# An antibody Fv against a DUF1488 family protein

The starting design was an antibody Fv modelled on a DUF1488 family protein from Pseudomonadota. Its heavy chain lay mainly against the target's strands and N-terminus, while its light chain covered a helical face and the strands beside it. All structures and binding outcomes described here were predicted by computer, not measured.

Target sequence: MAPWPCDGGLCFTVYVDGVRVTAHATAATLQLHFDAPNPGDAALARAFYAHIERLQVEAVARYRLHPNAERKVHVTGLPMT

Starting design: VH: EVQLVESGGGLVQPGGSLRLSCAASGFTLDEDYMSWVRQAPGKGLEWVSVIDDEGQTYYADSVKGRFTISRHNSKNTLYLQMNSLRAEDTAVYYCARQNPPENVWGQGTTVTVSS VL: DIVMTQSPSFLSASVGDRVTITCRASQGDRFGLDAWYQQKPGKAPKLLIYATDLFDSGVPSRFSGSGSGTEFTLTISSLQPEDFATYYCQQSGSNNALTFGQGTKLEIK

Predicted starting complex, target first:
């Protein structure tokens, strides 16, 4: 599904064990770790599509570690511990 | 192993109705959005309808009020109910999962609207 | 509905030629992104390019995409026999802006 601009970055949907979760990546995260050349919405969206599998895998993994009532997760592009 | 299989096409008279089915396997149909796309003989691709993961539906102007997209989640099946059929609805109908980079299409099912 | 207009609608070319197909949207979506499909007779469309310039797996490097906002191009740098097909653009980057261009039929000269 297509991402949308939110909170100085992009939001996108993942399903984690049947739960609809909103993932967020900041413009800074997308620039630093996902090759976005600038913080403009088109550049952020292209970076999302270029790295969609990595973004989705991280979002799913992070939500599984810390499920929450808001059904939200933040993607950082950094290794998980 | 992701597959889409359409069925329910056939010959129908103008003003008639037909229901198309699309059986999905290898993914959960209600966790993504799904489309119907048609192609009249010798013509281009025409987007018909989409249903999103939350059940919101959208239609091309040419079919609004006549066609209804729906799904049955436990059967993992997408439907297109086509009413008040016209000759210009004659086409091959595809169901598709077109969420880039995803590009999965069924084989198509043929609908012919003729007297 | 958003109208996607391709140019040209028909193109006759020779193997080895460079060809360019353009697509214009009547209005942009939020991200101004595009997708390109190749269709051969009797087959479902094959995705070539998404998000304007990202390649689907296995697409030859002679294909390229560019553009932004409402204007996009598909270029084939050196036409091969298997590239004779019909090409469609589609607006990308939104769940509800799914209209196709009218198609560009590319035939062998």
């Amino acid at each position: 599904m297509a991402p949308w601009p939110c909170d100085g970055g992009l939001c996108f949907t993942v399903y984690v064990d049947g739960v609809r979760v909103t993932a967020h990546a900041t413009a800074a995260t997308l620039q630093l770790h996902f090759d976005a050349p600038n913080p403009g919405d088109a550049a952020l969206a292209r970076a999302f599509y270029a790295h969609i599998e990595r973004l989705q895998v991280e979002a799913v993994a992070r939500y599984r570690l810390h499920p929450n009532a808001e059904r939200k997760v933040h993607v950082t592009g950094l290794p998980m511990t | 192993e992701v597959q889409l299989v359409e069925s329910g096409g056939g010959l129908v008279q103008p003003g008639g109705s037909l229901r198309l089915s699309c059986a999905a396997s290898g993914f959960t149909l209600d966790e993504d959005y799904m489309s119907w796309v048609r192609q009249a003989p010798g013509k281009g691709l025409e987007w018909v309808s989409v249903i999103d993961d939350e059940g919101q539906t959208y239609y091309a102007d040419s079919v609004k009020g006549r066609f209804t997209i729906s799904r049955h989640n436990s059967k993992n099946t997408l439907y297109l109910q086509m009413n008040s059929l016209r000759a210009e609805d004659t086409a091959v109908y595809y169901c598709a999962r077109q969420n880039p980079p995803e590009n999965v299409w069924g084989q198509g099912t043929t609908v012919t609207v003729s007297s | 509905d958003i109208v996607m207009t391709q140019s040209p609608s028909f193109l006759s070319a020779s193997v080895g030629d460079r060809v360019t197909i353009t697509c214009r949207a009547s209005q942009g979506d939020r991200f101004g992104l595009d997708a390109w499909y190749q269709q051969k007779p009797g087959k479902a469309p094959k995705l070539l390019i998404y998000a304007t310039d990202l390649f689907d797996s296995g697409v030859p490097s002679r294909f390229s995409g560019s553009g932004s906002g409402t204007e996009f191009t598909l270029t084939i740098s050196s036409l091969q026999p298997e590239d004779f097909a019909t090409y469609y653009c589609q607006q990308s980057g939104s769940n509800n802006a799914l209209t196709f261009g009218q198609g560009t039929k590319l035939e062998i000269k």

Residues are numbered sequentially along each chain, without an antibody numbering scheme. Heavy-chain Asp53 and Glu54 formed salt bridges with target Arg20, and heavy-chain Pro101 rested on target Ile52. Light-chain Phe31 lay among target Pro3, Trp4, Pro5, Leu10, Asp41 and Ala45. Light-chain Leu33, Tyr50, Ala51 and Leu54 gathered around target Tyr49, and light-chain Asp53 paired with target Arg46. Each new design was made from the incumbent, the best so far, and compared with it.

## The strands bearing Tyr15 and Arg20

Heavy-chain Y33R and E54M together left predicted affinity about the same. Tyr33 in CDR-H1 had packed on target Met1, whereas arginine only grazed Met1 and Ala2. In CDR-H2, methionine still lay against target Arg20 but could not form the salt bridge. The effects may have been small or may have offset each other, and the incumbent stayed.

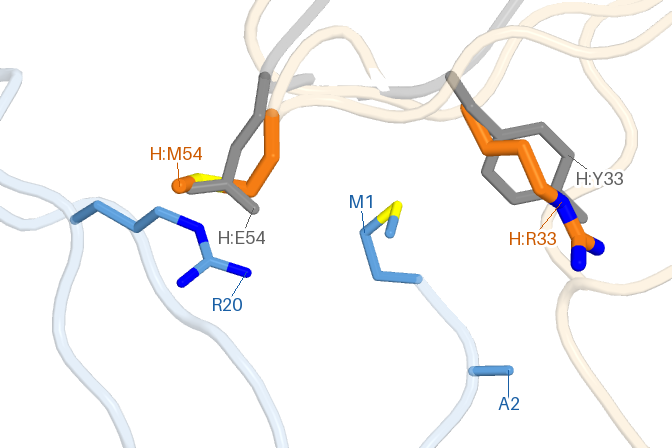
Heavy-chain Y33R and E54M near target Met1, Ala2 and Arg20, with old side chains gray, new ones orange and target residues blue. Only one of the repeated predictions is pictured each time, with dashes for its possible hydrogen bonds; a bond that most other predictions lack is treated as absent in the text.

Heavy-chain D30G and D53N, with light-chain R30M, gave a large predicted loss. Asn53 kept a hydrogen bond to target Tyr15 but lost the packing there, and a backbone hydrogen bond replaced the salt bridge to target Arg20. The other mutated positions kept their contacts, so the missing charge pair was a plausible, though unisolated, cause.

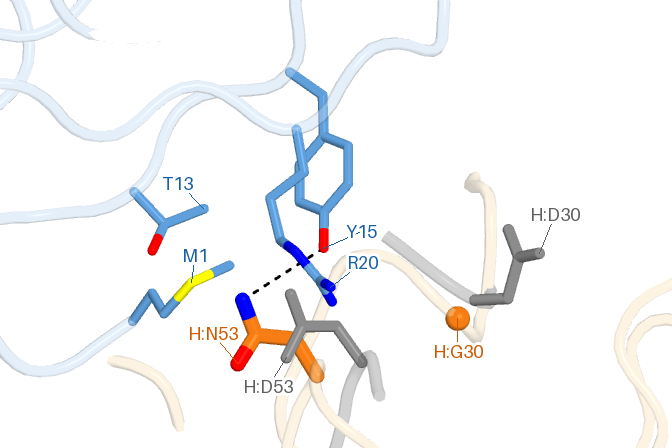
Heavy-chain D53N and D30G with target Met1, Thr13, Tyr15 and Arg20.

With heavy-chain E31S alone, the Fv was predicted to bind more weakly. Both glutamate and serine packed on target Tyr15, so the contacts did not explain the result. The longer side chain or its charge may have mattered.

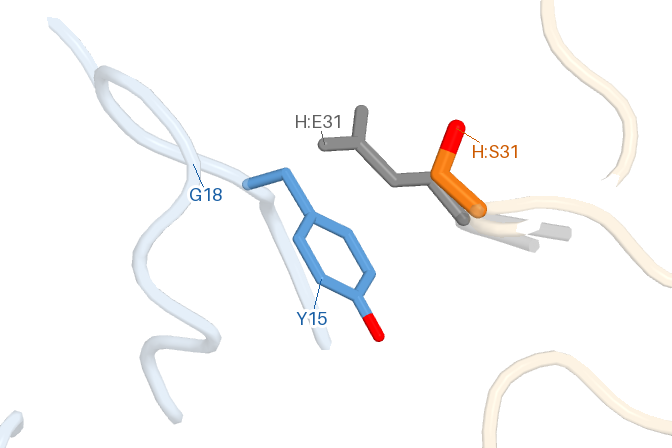
Heavy-chain E31S beside target Tyr15 and Gly18.

Predicted affinity was also lower for heavy-chain E54Q. Glutamine, similar in shape but neutral, kept the packing on target Arg20 and exchanged the salt bridge for a hydrogen bond. This suggested that the charge helped, although the earlier design with methionine here and Y33R had managed without it.

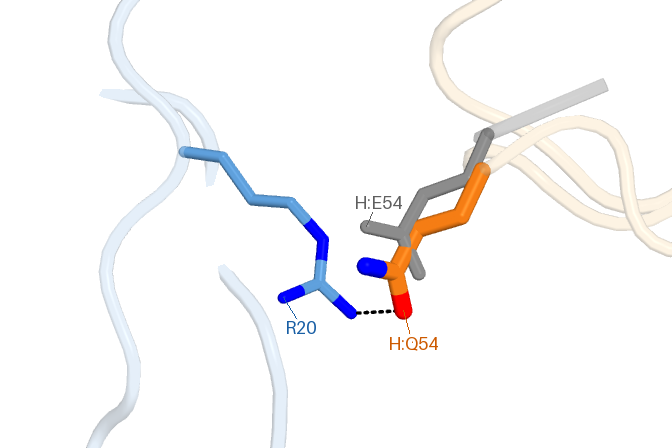
Heavy-chain E54Q beside target Arg20.

## The helix bearing Arg46 and Tyr49

The light-chain combination R30V, D53Y and L54Y was predicted to bind far more weakly. Arg30 had packed on target Pro5, Asp53 had paired with target Arg46, and Leu54 had lain against target Arg46, Tyr49 and Ala50. No reliable binding position emerged, leaving the new contacts unknown.

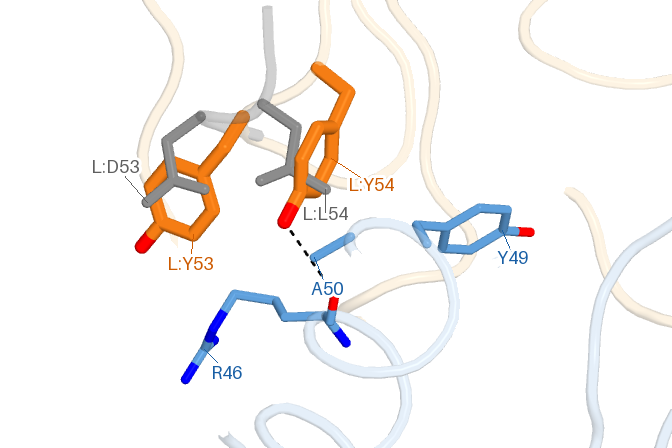
Light-chain L54Y and D53Y with target Arg46, Tyr49 and Ala50.

Light-chain L54Y by itself brought a large predicted loss, again without a dependable model of the complex. This mutation was therefore sufficient to disrupt the modelled interface. Leucine's compact, branched side chain probably fitted the helix surface in a way that a long, rigid ring could not.

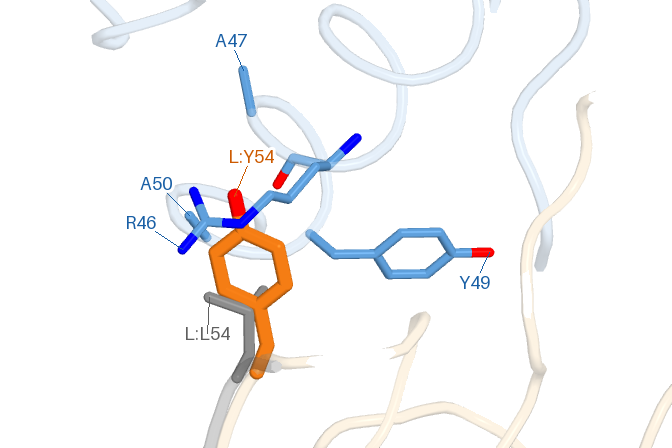
Light-chain L54Y, laid onto the earlier design's pose, with target Arg46, Ala47, Tyr49 and Ala50.

Heavy-chain P100F produced a predicted gain and became the incumbent. The CDR-H3 proline had only brushed target Tyr49 and Ile52, while phenylalanine packed against Tyr49. Its larger aromatic side chain presumably buried more of the tyrosine ring.

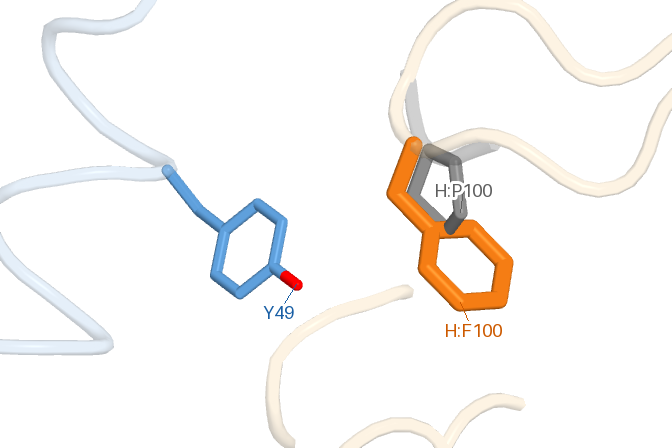
Heavy-chain P100F beside target Tyr49.

## The margins of the binding loops

The design combining heavy-chain Q98I and light-chain D34I was predicted to bind more tightly, and both mutations were carried forward. Neither position made steady contact with the target, before or after. Replacing polar residues with isoleucine may have improved packing beneath CDR-H3 and CDR-L1, but neither mutation was tested alone.

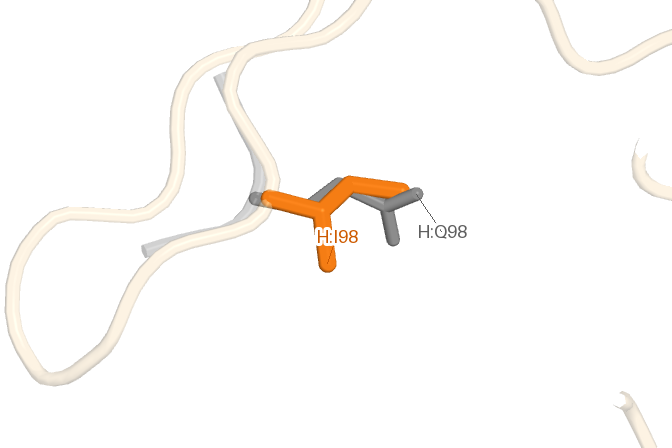
Heavy-chain Q98I, with no target residue close enough to be drawn.

Heavy-chain T28I made no appreciable difference to predicted affinity and was not kept. Neither threonine nor isoleucine engaged the target steadily from this CDR-H1 position, so the added hydrophobic surface apparently had nothing to cover.

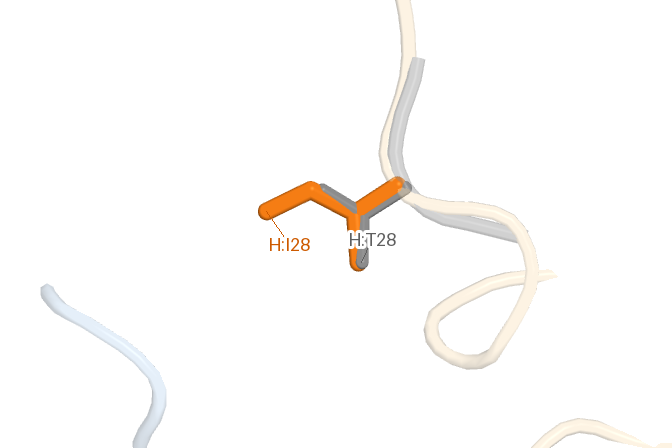
Heavy-chain T28I, with no target residue near enough to be shown.

## The loops surrounding Tyr49

For light-chain L33W, predicted affinity was far lower. In the incumbent, this CDR-L1 leucine packed on target Ala45 and Tyr49. The tryptophan design could not be placed with confidence, perhaps because the indole was too bulky for the space against the helix.

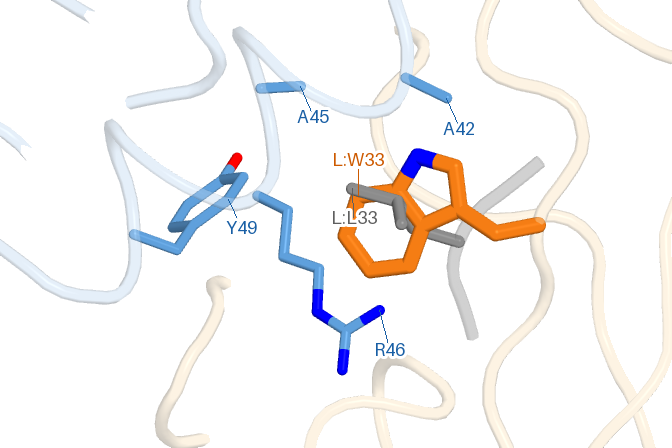
Light-chain L33W with target Ala42, Ala45, Arg46 and Tyr49.

A large predicted loss followed light-chain R30V, F31P and L33P, and the position of the Fv was again uncertain. The mutations removed the Phe31 ring from its broad, mostly nonpolar site and replaced the side chains touching target Pro5, Ala45 and Tyr49. The prolines may also have distorted CDR-L1, but these effects could not be separated.

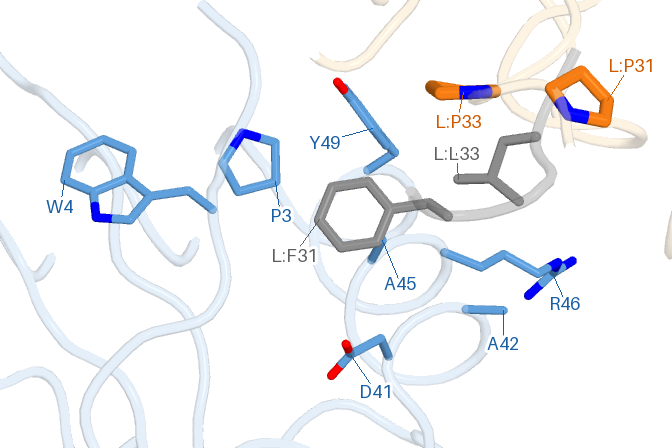
Light-chain F31P and L33P, laid onto the earlier design's pose, with target Pro3, Trp4, Asp41, Ala42, Ala45, Arg46 and Tyr49.

Light-chain A51G with L54R was predicted to bind much more weakly. Glycine, lacking alanine's methyl group, scarcely reached target Tyr49. Arg54 kept the contact with target Ala50 but lost those with Arg46 and Tyr49, and its charge may have been unwelcome near Arg46. A new salt bridge between light-chain Arg30 and target Asp41 evidently did not compensate.

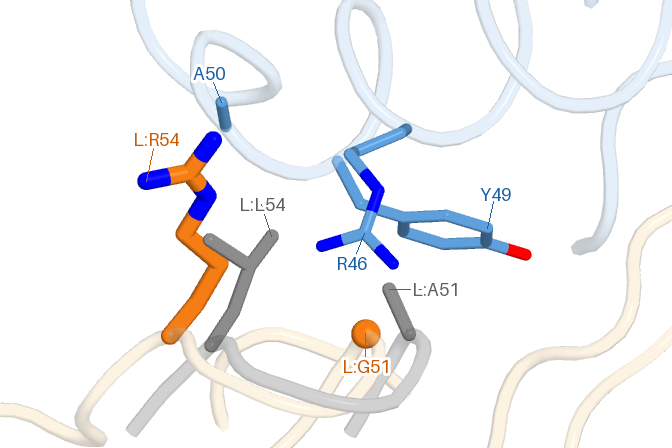
Light-chain L54R and A51G with target Arg46, Tyr49 and Ala50.

Heavy-chain Y33W and F100V lowered predicted affinity. Trp33 still packed on target Met1 and Val100 on target Tyr49, but a hydrogen bond that the incumbent made from heavy-chain Asn99 to the Met1 backbone disappeared. Valine probably covered Tyr49 less well than phenylalanine, although either mutation could have been responsible.

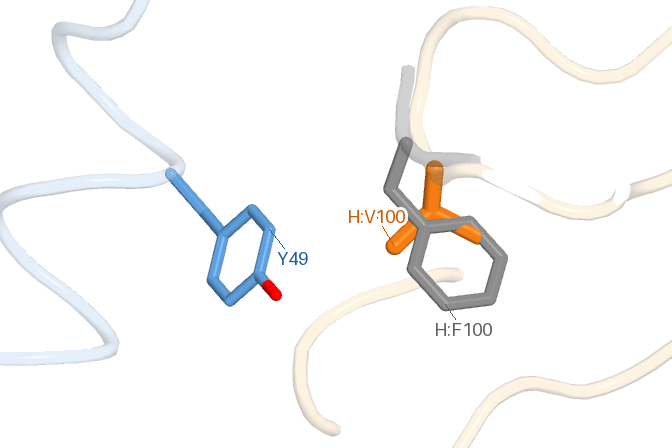
Heavy-chain F100V beside target Tyr49.

The framework mutation Y50R in the light chain gave a predicted loss. Tyrosine had packed on target Tyr49, whereas arginine made only glancing contact, and the hydrogen bond from heavy-chain Asn99 to target Met1 was again absent. An aromatic neighbor seemed to suit Tyr49 better than a flexible, charged one.

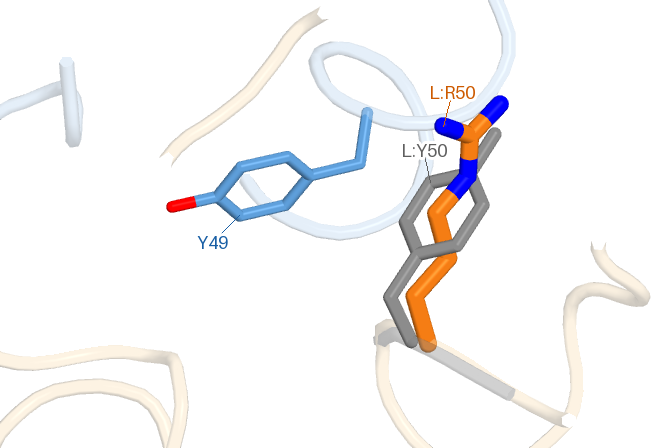
Light-chain Y50R beside target Tyr49.

## Gln56 and the target's N-terminus

With heavy-chain N99D and E102Y plus light-chain F55L, predicted affinity was higher, and this design became the incumbent. Glu102 had made no steady target contact, but Tyr102 both packed on target Gln56 and hydrogen-bonded to it. Asp99 preserved the bond to the target Met1 backbone, and light-chain position 55 remained out of steady contact. The tyrosine offered the clearest explanation, though no design isolated it.

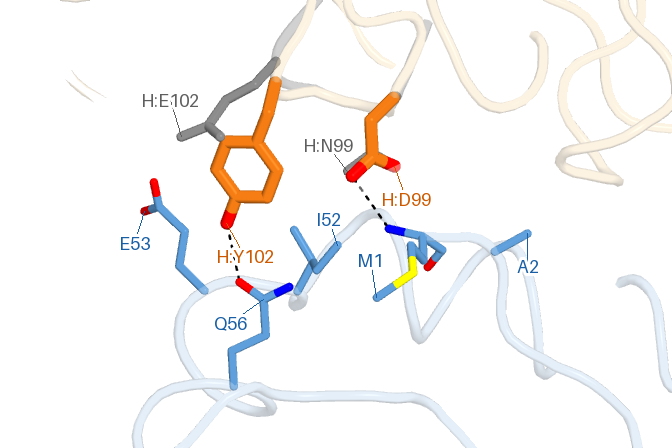
Heavy-chain N99D and E102Y with target Met1, Ala2, Ile52, Glu53 and Gln56.

Light-chain N95R left predicted binding essentially unchanged and was not adopted. The CDR-L3 asparagine had packed on target Met1 and Ala2 and hydrogen-bonded to the Ala2 backbone. Arginine gave up those contacts and sat near the like charge of target Arg20. The contacts did not explain why this was tolerated.

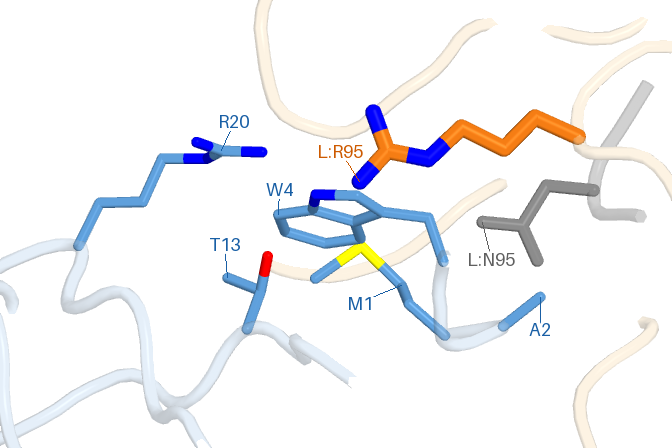
Light-chain N95R with target Met1, Ala2, Trp4, Thr13 and Arg20.

## What the target wants from a binder

The best design carried heavy-chain Q98I, N99D, P100F and E102Y with light-chain D34I and F55L. It was predicted to bind far more tightly than the starting design, with a confidently modelled interface.

Final design: VH: EVQLVESGGGLVQPGGSLRLSCAASGFTLDEDYMSWVRQAPGKGLEWVSVIDDEGQTYYADSVKGRFTISRHNSKNTLYLQMNSLRAEDTAVYYCARIDFPYNVWGQGTTVTVSS VL: DIVMTQSPSFLSASVGDRVTITCRASQGDRFGLIAWYQQKPGKAPKLLIYATDLLDSGVPSRFSGSGSGTEFTLTISSLQPEDFATYYCQQSGSNNALTFGQGTKLEIK

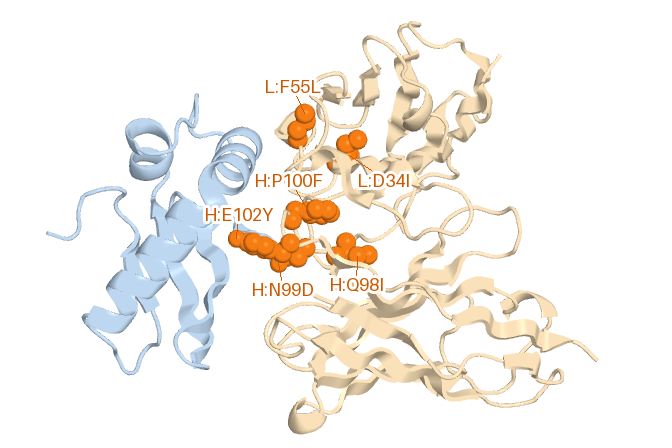
The whole final complex, with the target pale blue, the binder pale orange and side chains that differ from the start shown as orange spheres.

The predictions favored close, largely nonpolar packing around target Tyr49: aromatic rings at heavy-chain 100 and light-chain 50, leucines at light-chain 33 and 54, and alanine at light-chain 51. The best design also retained light-chain Phe31 on the neighboring nonpolar patch and light-chain Asp53 opposite target Arg46.

On the strands, the predictions favored acidic residues at heavy-chain 53 and 54 facing target Arg20, and glutamate at heavy-chain 31 beside target Tyr15. A tyrosine reaching target Gln56 from heavy-chain 102, and isoleucines at heavy-chain 98 and light-chain 34, were favored as parts of combinations.

The predictions argued against bulky rings in place of the light-chain leucines at 33 and 54, and against arginine at light-chain 50. They also disfavored combinations that put prolines into CDR-L1 or stripped CDR-L2 of its packing on the helix.